A binder for p53 and DNA damage-regulated protein 1, here from Fungi incertae sedis, has to satisfy two kinds of surface at once. The site's helices mix acidic and polar side chains with tyrosines and leucines, while the neighbouring strands and loop offer hydrophobic groups and exposed backbone. Covering the oily parts risks stripping water from the polar ones, which then need new partners.

The target sequence is: MEYIPILTERERLAEDILTNKQLAIDYDRTRNTNREALAKLKKEPLNSQKNVWVNLGDFFVKLEKDNVKTYIEKDQKNLEKEISSLRDTIKQKTMELEKLETGEIKKMKGFELRGITANDLYNITGVNKEFGFDE

The starting binder, a 120-residue nanobody, is: EVQLVESGGGLVQPGGSLRLSCAASGFTFRLRSFSWVRQAPGKGLEWIGRISAVGTTNYNPSLKSLVTISRDNSKNTLYLQMNSLRAEDTATYYCATSSNLFIEFSFDYWGQGTTVTVSS

Predicted starting complex, target first:
């Protein structure tokens, strides 16, 4: 720890973890919406159409269905990549936070710490050790 | 209040380049997709392209080689880079967004537009 106090670093890590977790949840919702859109393109009346119409408020814009499908499929690939990247970042920052807290626990020699619950971090791997310290 | 404000329009010579900006406020920018559309004088609206929350782009095939859409989530700003401009690119350029999926949605919010004139 060079310059930043341990408490400030713990707060920054915790905030980053929560922000990335929320972003992953929001991206997962988008991934599901895209899945529904792709399914709709396979069903009538859209399945037999060459173009689809997008409402711009006052009128419609006609777009090629294949281009829309390709866009959604590419977006799905990018979403998978971003969600995977968020999970990796959350894992790394959780391990960093655990190392800081483990160091403080060893110095204090007690059972006074209460870690983050499994429910708070269920979609974030690597935090199960904090429950062991609560006993 | 939701607001979209385009800027960067003006007079440019044929063959020139221009970058338009769209500043957004009043909603969670990083989670929304955005489109650029334009309207030439006396013509209907023409869709230029869109960009998703994660940066996936889709362009009007007739404009694909001339334009690039990008976004900066830290500044809540959408960009349209236009190159090799021609007189037929003279138009008012709008940014627009929707809270829902591309296929069955209207754009919920529109900017006021910025005017680009391509003339010698």
């Amino acid at each position: 720890m060079e310059y930043i106090p341990i408490l400030t670093e713990r707060e920054r890590l915790a905030e980053d973890i929560l922000t990335n977790k929320q972003l992953a949840i929001d991206y997962d919702r988008t991934r599901n919406t895209n899945r529904e859109a792709l399914a709709k393109l396979k069903k009538e009346p859209l399945n037999s159409q060459k173009n689809v119409w997008v409402n711009l408020g006052d009128f419609f814009v006609k777009l090629e269905k294949d281009n829309v499908k390709t866009y959604i499929e590419k977006d799905q690939k990018n979403l998978e990549k971003e969600i995977s990247s968020l999970r990796d970042t959350i894992k790394q920052k959780t391990m960093e936070l655990e190392k800081l807290e483990t160091g403080e626990i060893k110095k204090m020699k007690g059972f006074e710490l209460r870690g983050i619950t499994a429910n708070d971090l269920y979609n974030i791997t690597g935090v199960n050790k904090e429950f062991g310290f609560d006993e | 209040e939701v607001q979209l404000v385009e800027s960067g329009g003006g007079l440019v010579q044929p063959g020139g380049s221009l970058r338009l900006s769209c500043a957004a406020s009043g909603f969670t920018f990083r989670l929304r997709s955005f489109s650029w559309v334009r309207q030439a004088p006396g013509k209907g609206l023409e869709w230029i392209g869109r960009i998703s929350a994660v940066g996936t782009t889709n362009y009007n095939p007739s404009l694909k080689s001339l334009v690039t859409i990008s976004r900066d989530n830290s500044k809540n700003t959408l960009y349209l880079q236009m190159n090799s401009l021609r007189a037929e690119d003279t138009a008012t350029y709008y940014c627009a967004t929707s809270s829902n999926l591309f296929i069955e949605f209207s754009f919920d919010y529109w900017g006021q537009g910025t005017t680009v004139t391509v003339s010698s």

All structures and binding effects described here are computed, and none is measured. Numbering is sequential along each chain and follows no antibody scheme.

At the start, CDR1 and CDR2 of the binder lie against the helices, CDR3 meets target N55 and L56, and framework residues L45 and W47 rest on target F59 and L63.

Round 1 makes the substitution S52K in CDR2, where the serine hydrogen bonds to target D75. The resulting nanobody is predicted to be a looser binder than the starting design. It has no reliably modelled pose. Lysine could in principle pair with aspartate, but it may be too long for a gap that a short hydroxyl side chain already spans.

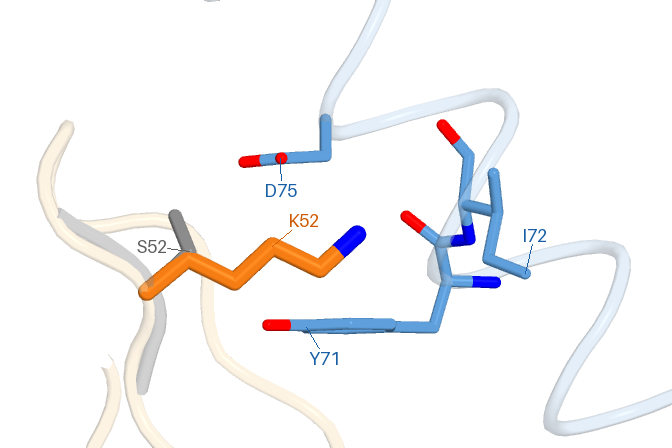
S52K is laid onto the earlier pose, with the old side chain in gray, the new one in orange, and target Y71, I72 and D75 in blue. Throughout, dashed lines are the polar contacts of just the one model drawn; the text counts only contacts that most of the models share.

Round 2 combines R30S, T56D and F107V. Binder R30 lies against target L23, and binder F107 against target L56. Binder T56 touches target Y71, K74 and D75 and hydrogen bonds to D75 and N78. With these substitutions in place, the binder is predicted to underperform the starting design. Its placement is uncertain. A carboxylate beside target D75 could be repelled, but the other two changes remove packing surface and may share the blame.

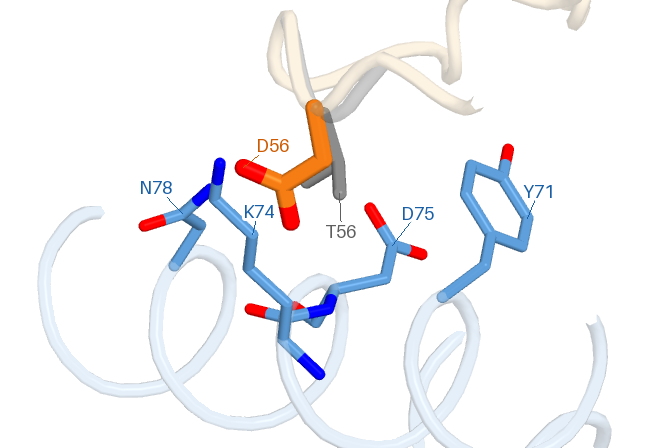
T56D is overlaid on the earlier pose beside target Y71, K74, D75 and N78.

Round 3 tests V54N in CDR2, where the valine nestles among target Y27, N78, L79 and E82. Introduced into this binder, the asparagine is a predicted setback for binding. No dependable pose emerges. An amide is costly to take out of water and probably replaces valine's nonpolar packing poorly.

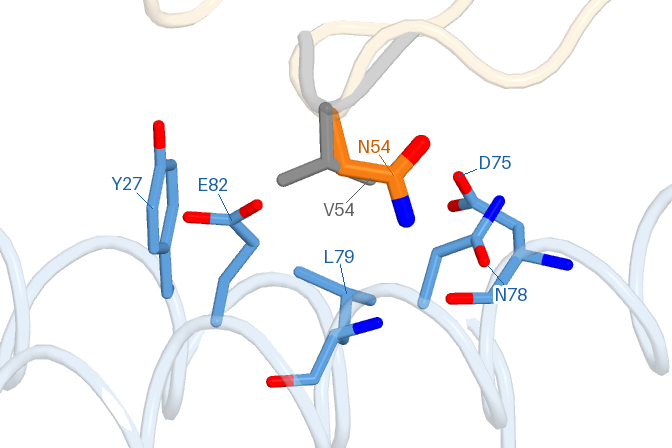
V54N is overlaid on the earlier pose among target Y27, N78, L79 and E82.

In round 4 the binder is changed by R30Y, F102E and S106T. Its R30 rests on target L23, while in CDR3 its F102 grazes target V54 and V68 and its S106 grazes target N55 and G57. What follows is a predicted impairment of binding. The complex cannot be modelled with confidence. A charge facing two target valines is a plausible liability, although its effect is not separated from the others.

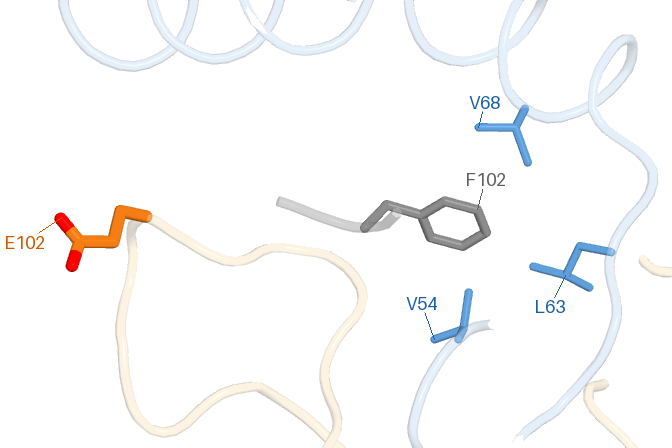
F102E is overlaid on the earlier pose near target V54, L63 and V68.

Round 5 makes V54G, removing the side chain that meets target Y27, N78, L79 and E82. In our computational screen, this is predicted to weaken binding. The new contacts are unknown, but glycine would be expected to leave a cavity and make CDR2 more flexible.

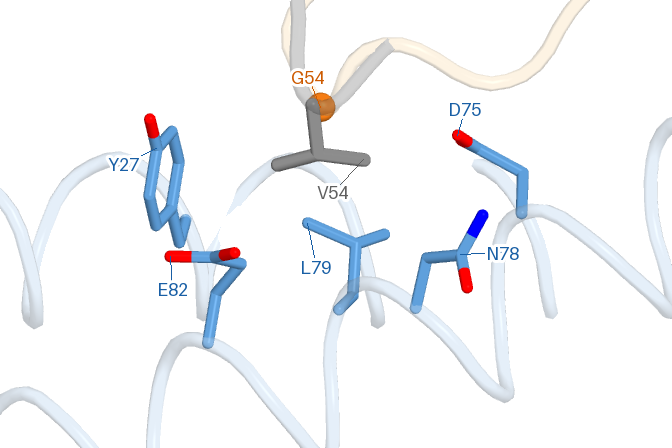
V54G is overlaid on the earlier pose among target Y27, N78, L79 and E82.

Round 6 evaluates V54Y, which puts an aromatic ring in place of the same helix-facing valine. The result is predicted to bind more loosely than the starting design. No trustworthy pose is found, and the ring may simply be too large for the space by target Y27 and L79.

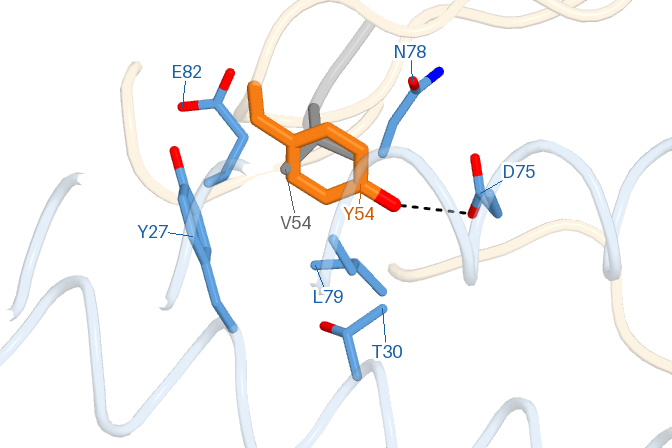
V54Y is shown with target Y27, T30, D75, N78, L79 and E82.

Round 7 brings together R30S, A53Y and S99E. Binder R30 contacts target L23, binder A53 just brushes target Y27, and binder S99 has no lasting partner on the target. With all three in place, the binder is expected to underperform the starting design, which remains the best design so far. The pose is unresolved. Lost arginine packing, crowding by tyrosine and added negative charge near acidic helices could each contribute.

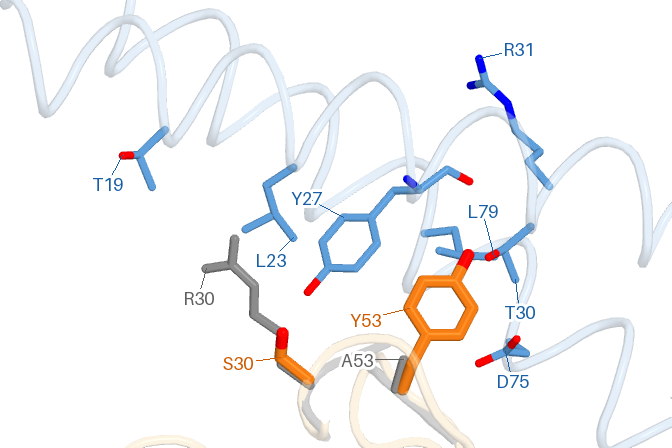
A53Y and R30S are overlaid on the earlier pose near target L23, Y27, T30 and L79.

Round 8 makes L31R in CDR1, where the leucine lies against target D26 and Y27. Introduced here, arginine is a predicted improvement for binding, and it is carried forward. Binder R31 forms a salt bridge with target D26 and leans on target L23. The likely advantage is that an acid formerly covered by hydrocarbon now has a charged partner. Elsewhere, binder R30 gains a backbone hydrogen bond to target Y27 and binder W47 reaches target F59 and V61, while binder R50 loses its packing against target Y71.

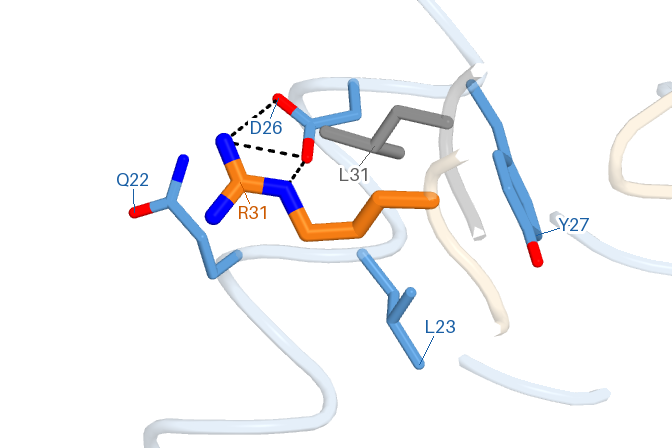
L31R is shown with target Q22, L23, D26 and Y27.

In round 9 the binder is changed by R31T, S52N and I103G. The old residues supply, respectively, the salt bridge to target D26 with packing against L23, the hydrogen bond to target D75, and a contact with target A37. What follows is a severe predicted impairment relative to the best design so far. No pose is convincing. Contacts in all three CDRs are put at risk together, so the loss cannot be assigned to any one.

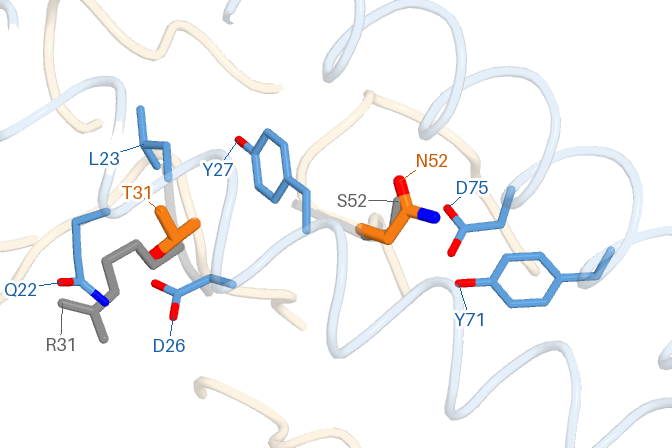
R31T and S52N are overlaid on the earlier pose near target L23, D26, Y71 and D75.

Round 10 tests I103F in CDR3, where the isoleucine touches target A37. In the screen, it is predicted to strengthen binding greatly, and it joins L31R in the best design so far. Binder F103 keeps the contact with target A37 and adds a main-chain hydrogen bond with the backbone of target N55. The ring cannot make that bond itself, so it probably helps by filling hydrophobic space and seating CDR3 against the strand.

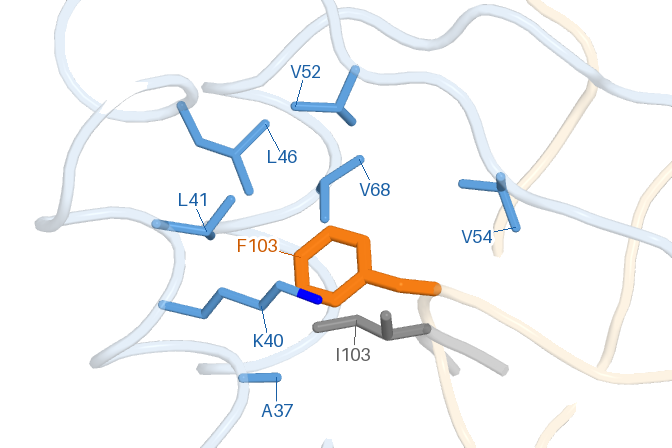
I103F is shown with target A37, K40, L41, V52, V54 and V68.

Round 11 evaluates N100F, at a CDR3 asparagine that rests on target T30. The resulting nanobody is predicted to be a far looser binder than the best design so far. It cannot be placed reliably. This spot on the helix may be too cramped or too polar for a phenyl ring.

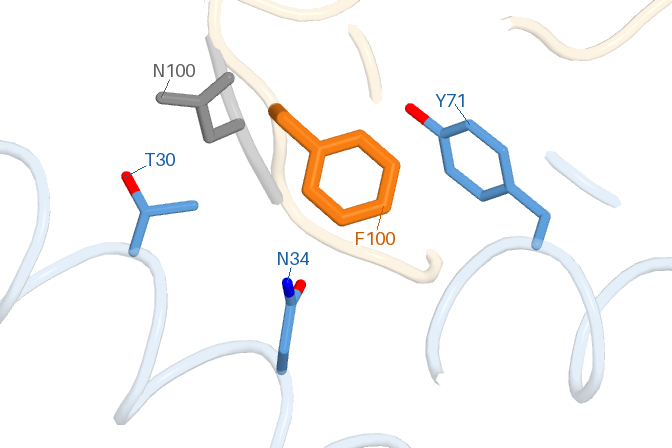
N100F is shown with target T30, N34 and Y71.

Round 12 combines L101A, E104N and F105M. Binder L101 lies on target T33, binder E104 skims target N55, and binder F105 contacts target L56 while pairing its backbone with that of target G57. With these in place, the binder is predicted to outperform the best design so far, and all three are kept. Binder A101 now only brushes target T33, and binder N104 still skims target N55. Binder M105 retains the contact with target L56, but its backbone pairs with that of target N55. A better fit along the strand or the removal of a negative charge may help, though the contacts do not settle which substitution matters.

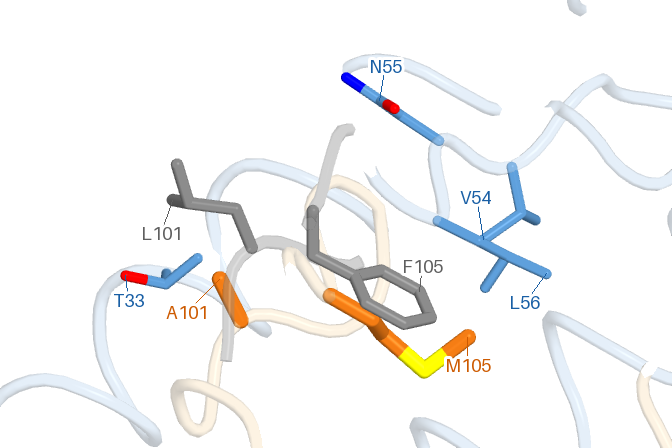
F105M and L101A are shown with target T33, V54, N55 and L56.

Round 13 makes V54Q at the valine that still sits among target Y27, N78, L79 and E82. Introduced into this binder, glutamine is a large predicted setback. It packs against target Y27, L79 and E82, hydrogen bonds to D75 and has a backbone hydrogen bond to N78. Binder V37, W47 and R50 also gain contacts. However, binder R30 loses its backbone bond to target Y27 and a salt bridge with target E82, and binder R31 leaves target L23. Accommodating the longer side chain seems to cost more in CDR1 than the new bonds repay.

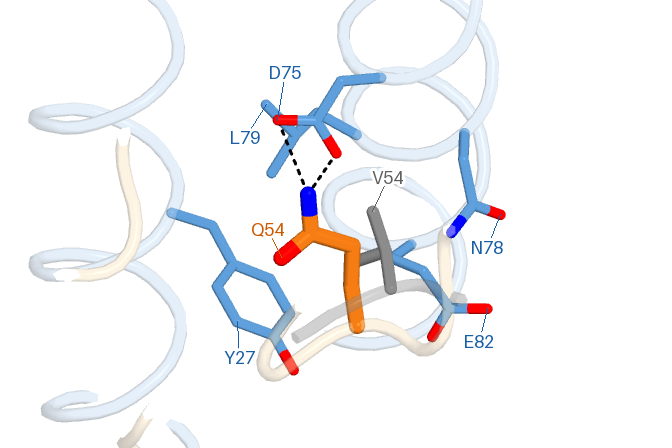
V54Q is shown with target Y27, D75, N78, L79 and E82.

In round 14 the binder is changed by R30S, T56S and N104P. Its R30 engages target L23, Y27 and E82, its T56 packs along the helix and bonds to target D75 and N78, and its N104 lightly touches target N55. What follows is a severe predicted impairment. Without a credible pose, the causes remain conjecture: the serines give up a positive charge and a methyl group, and proline may distort the backbone beside binder M105.

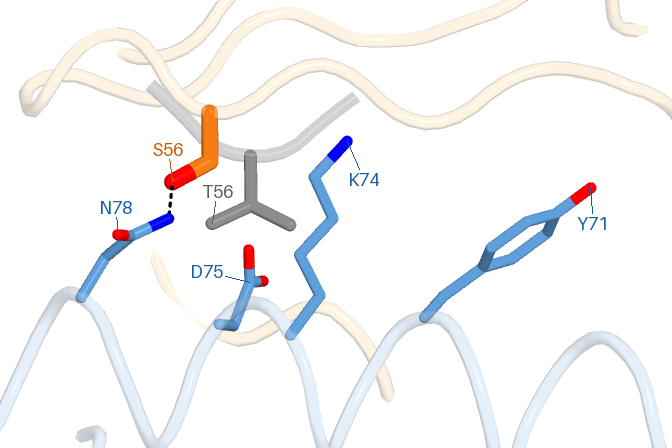
T56S is shown with target Y71, K74, D75 and N78.

Round 15 tests F107W in CDR3, where the phenylalanine rests on target L56. In the screen, it is predicted to weaken binding relative to the best design so far. The tryptophan hydrogen bonds to the backbone of target L56 and spreads over L56, G57 and F59. Meanwhile binder L45 loses target F59 and binder R31 loses target Q22, suggesting that the larger ring makes its contacts at the expense of existing ones.

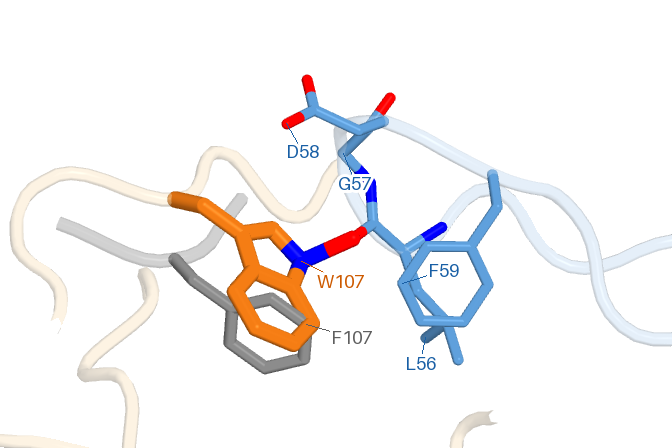
F107W is shown with target L56, G57, D58 and F59.

Round 16 evaluates V54I, adding one carbon to the side chain held among target Y27, N78, L79 and E82. The result is predicted to bind far more loosely than the best design so far. Isoleucine keeps the same neighbours, and binder V37 and A101 gain packing against target F59 and T33. Yet binder R30 again loses its bonds to target Y27 and E82, as it does with V54Q. Even a little extra bulk here appears to disturb CDR1.

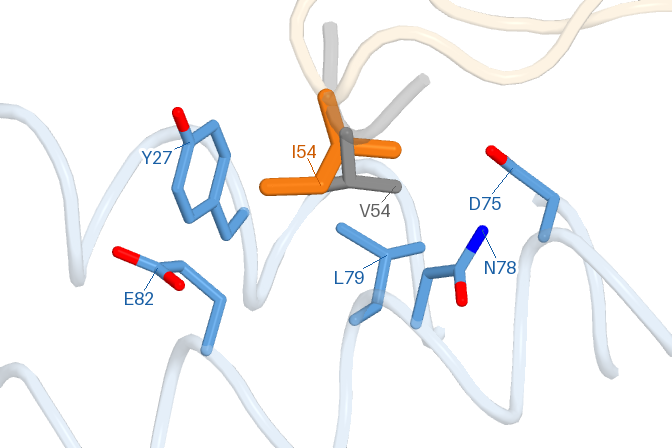
V54I is shown with target Y27, D75, N78, L79 and E82.

The best design overall is that of round 12, which carries L31R, L101A, I103F, E104N and F105M. It is predicted to bind far better than the starting design, and its interface is modelled with confidence.

Its sequence is: EVQLVESGGGLVQPGGSLRLSCAASGFTFRRRSFSWVRQAPGKGLEWIGRISAVGTTNYNPSLKSLVTISRDNSKNTLYLQMNSLRAEDTATYYCATSSNAFFNMSFDYWGQGTTVTVSS

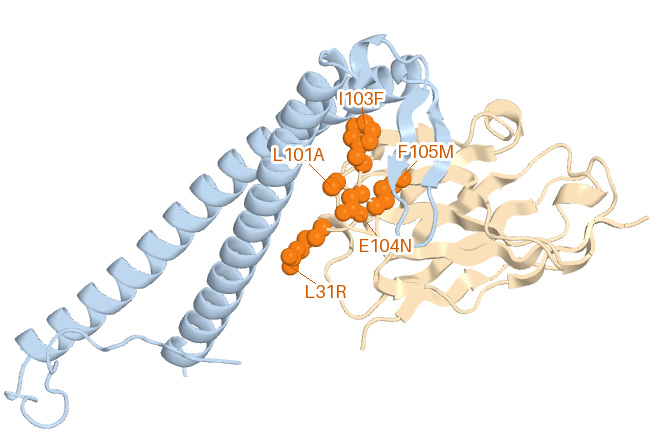
The final complex is shown with the target in pale blue, the binder in pale orange and the side chains that differ from the start as orange spheres.

On the helices, the predictions favor matched charges and closely fitted small side chains. Arginines at binder positions 30 and 31 pair with target E82 and D26, and the hydroxyl residues at binder positions 52 and 56 bond to target D75. Binder position 54 does best with valine, which outranks the smaller, larger and more polar replacements tried.

Toward the strands and loop, the predictions favor hydrophobic packing joined to backbone pairing. Phenylalanine at binder position 103 has the clearest support, and in the final model it covers target A37, V52, V54 and V68. Binder F102, F107, L45 and W47 extend the nonpolar contact, while binder M105 pairs with the backbone of target N55. The predictions argue against lysine at binder position 52, phenylalanine at 100 and tryptophan at 107. They also disfavor new acidic groups and the loss of either CDR1 arginine, though that evidence comes only from combined substitutions. Above all, they discourage extra bulk that gains local contacts while loosening the rest of the interface.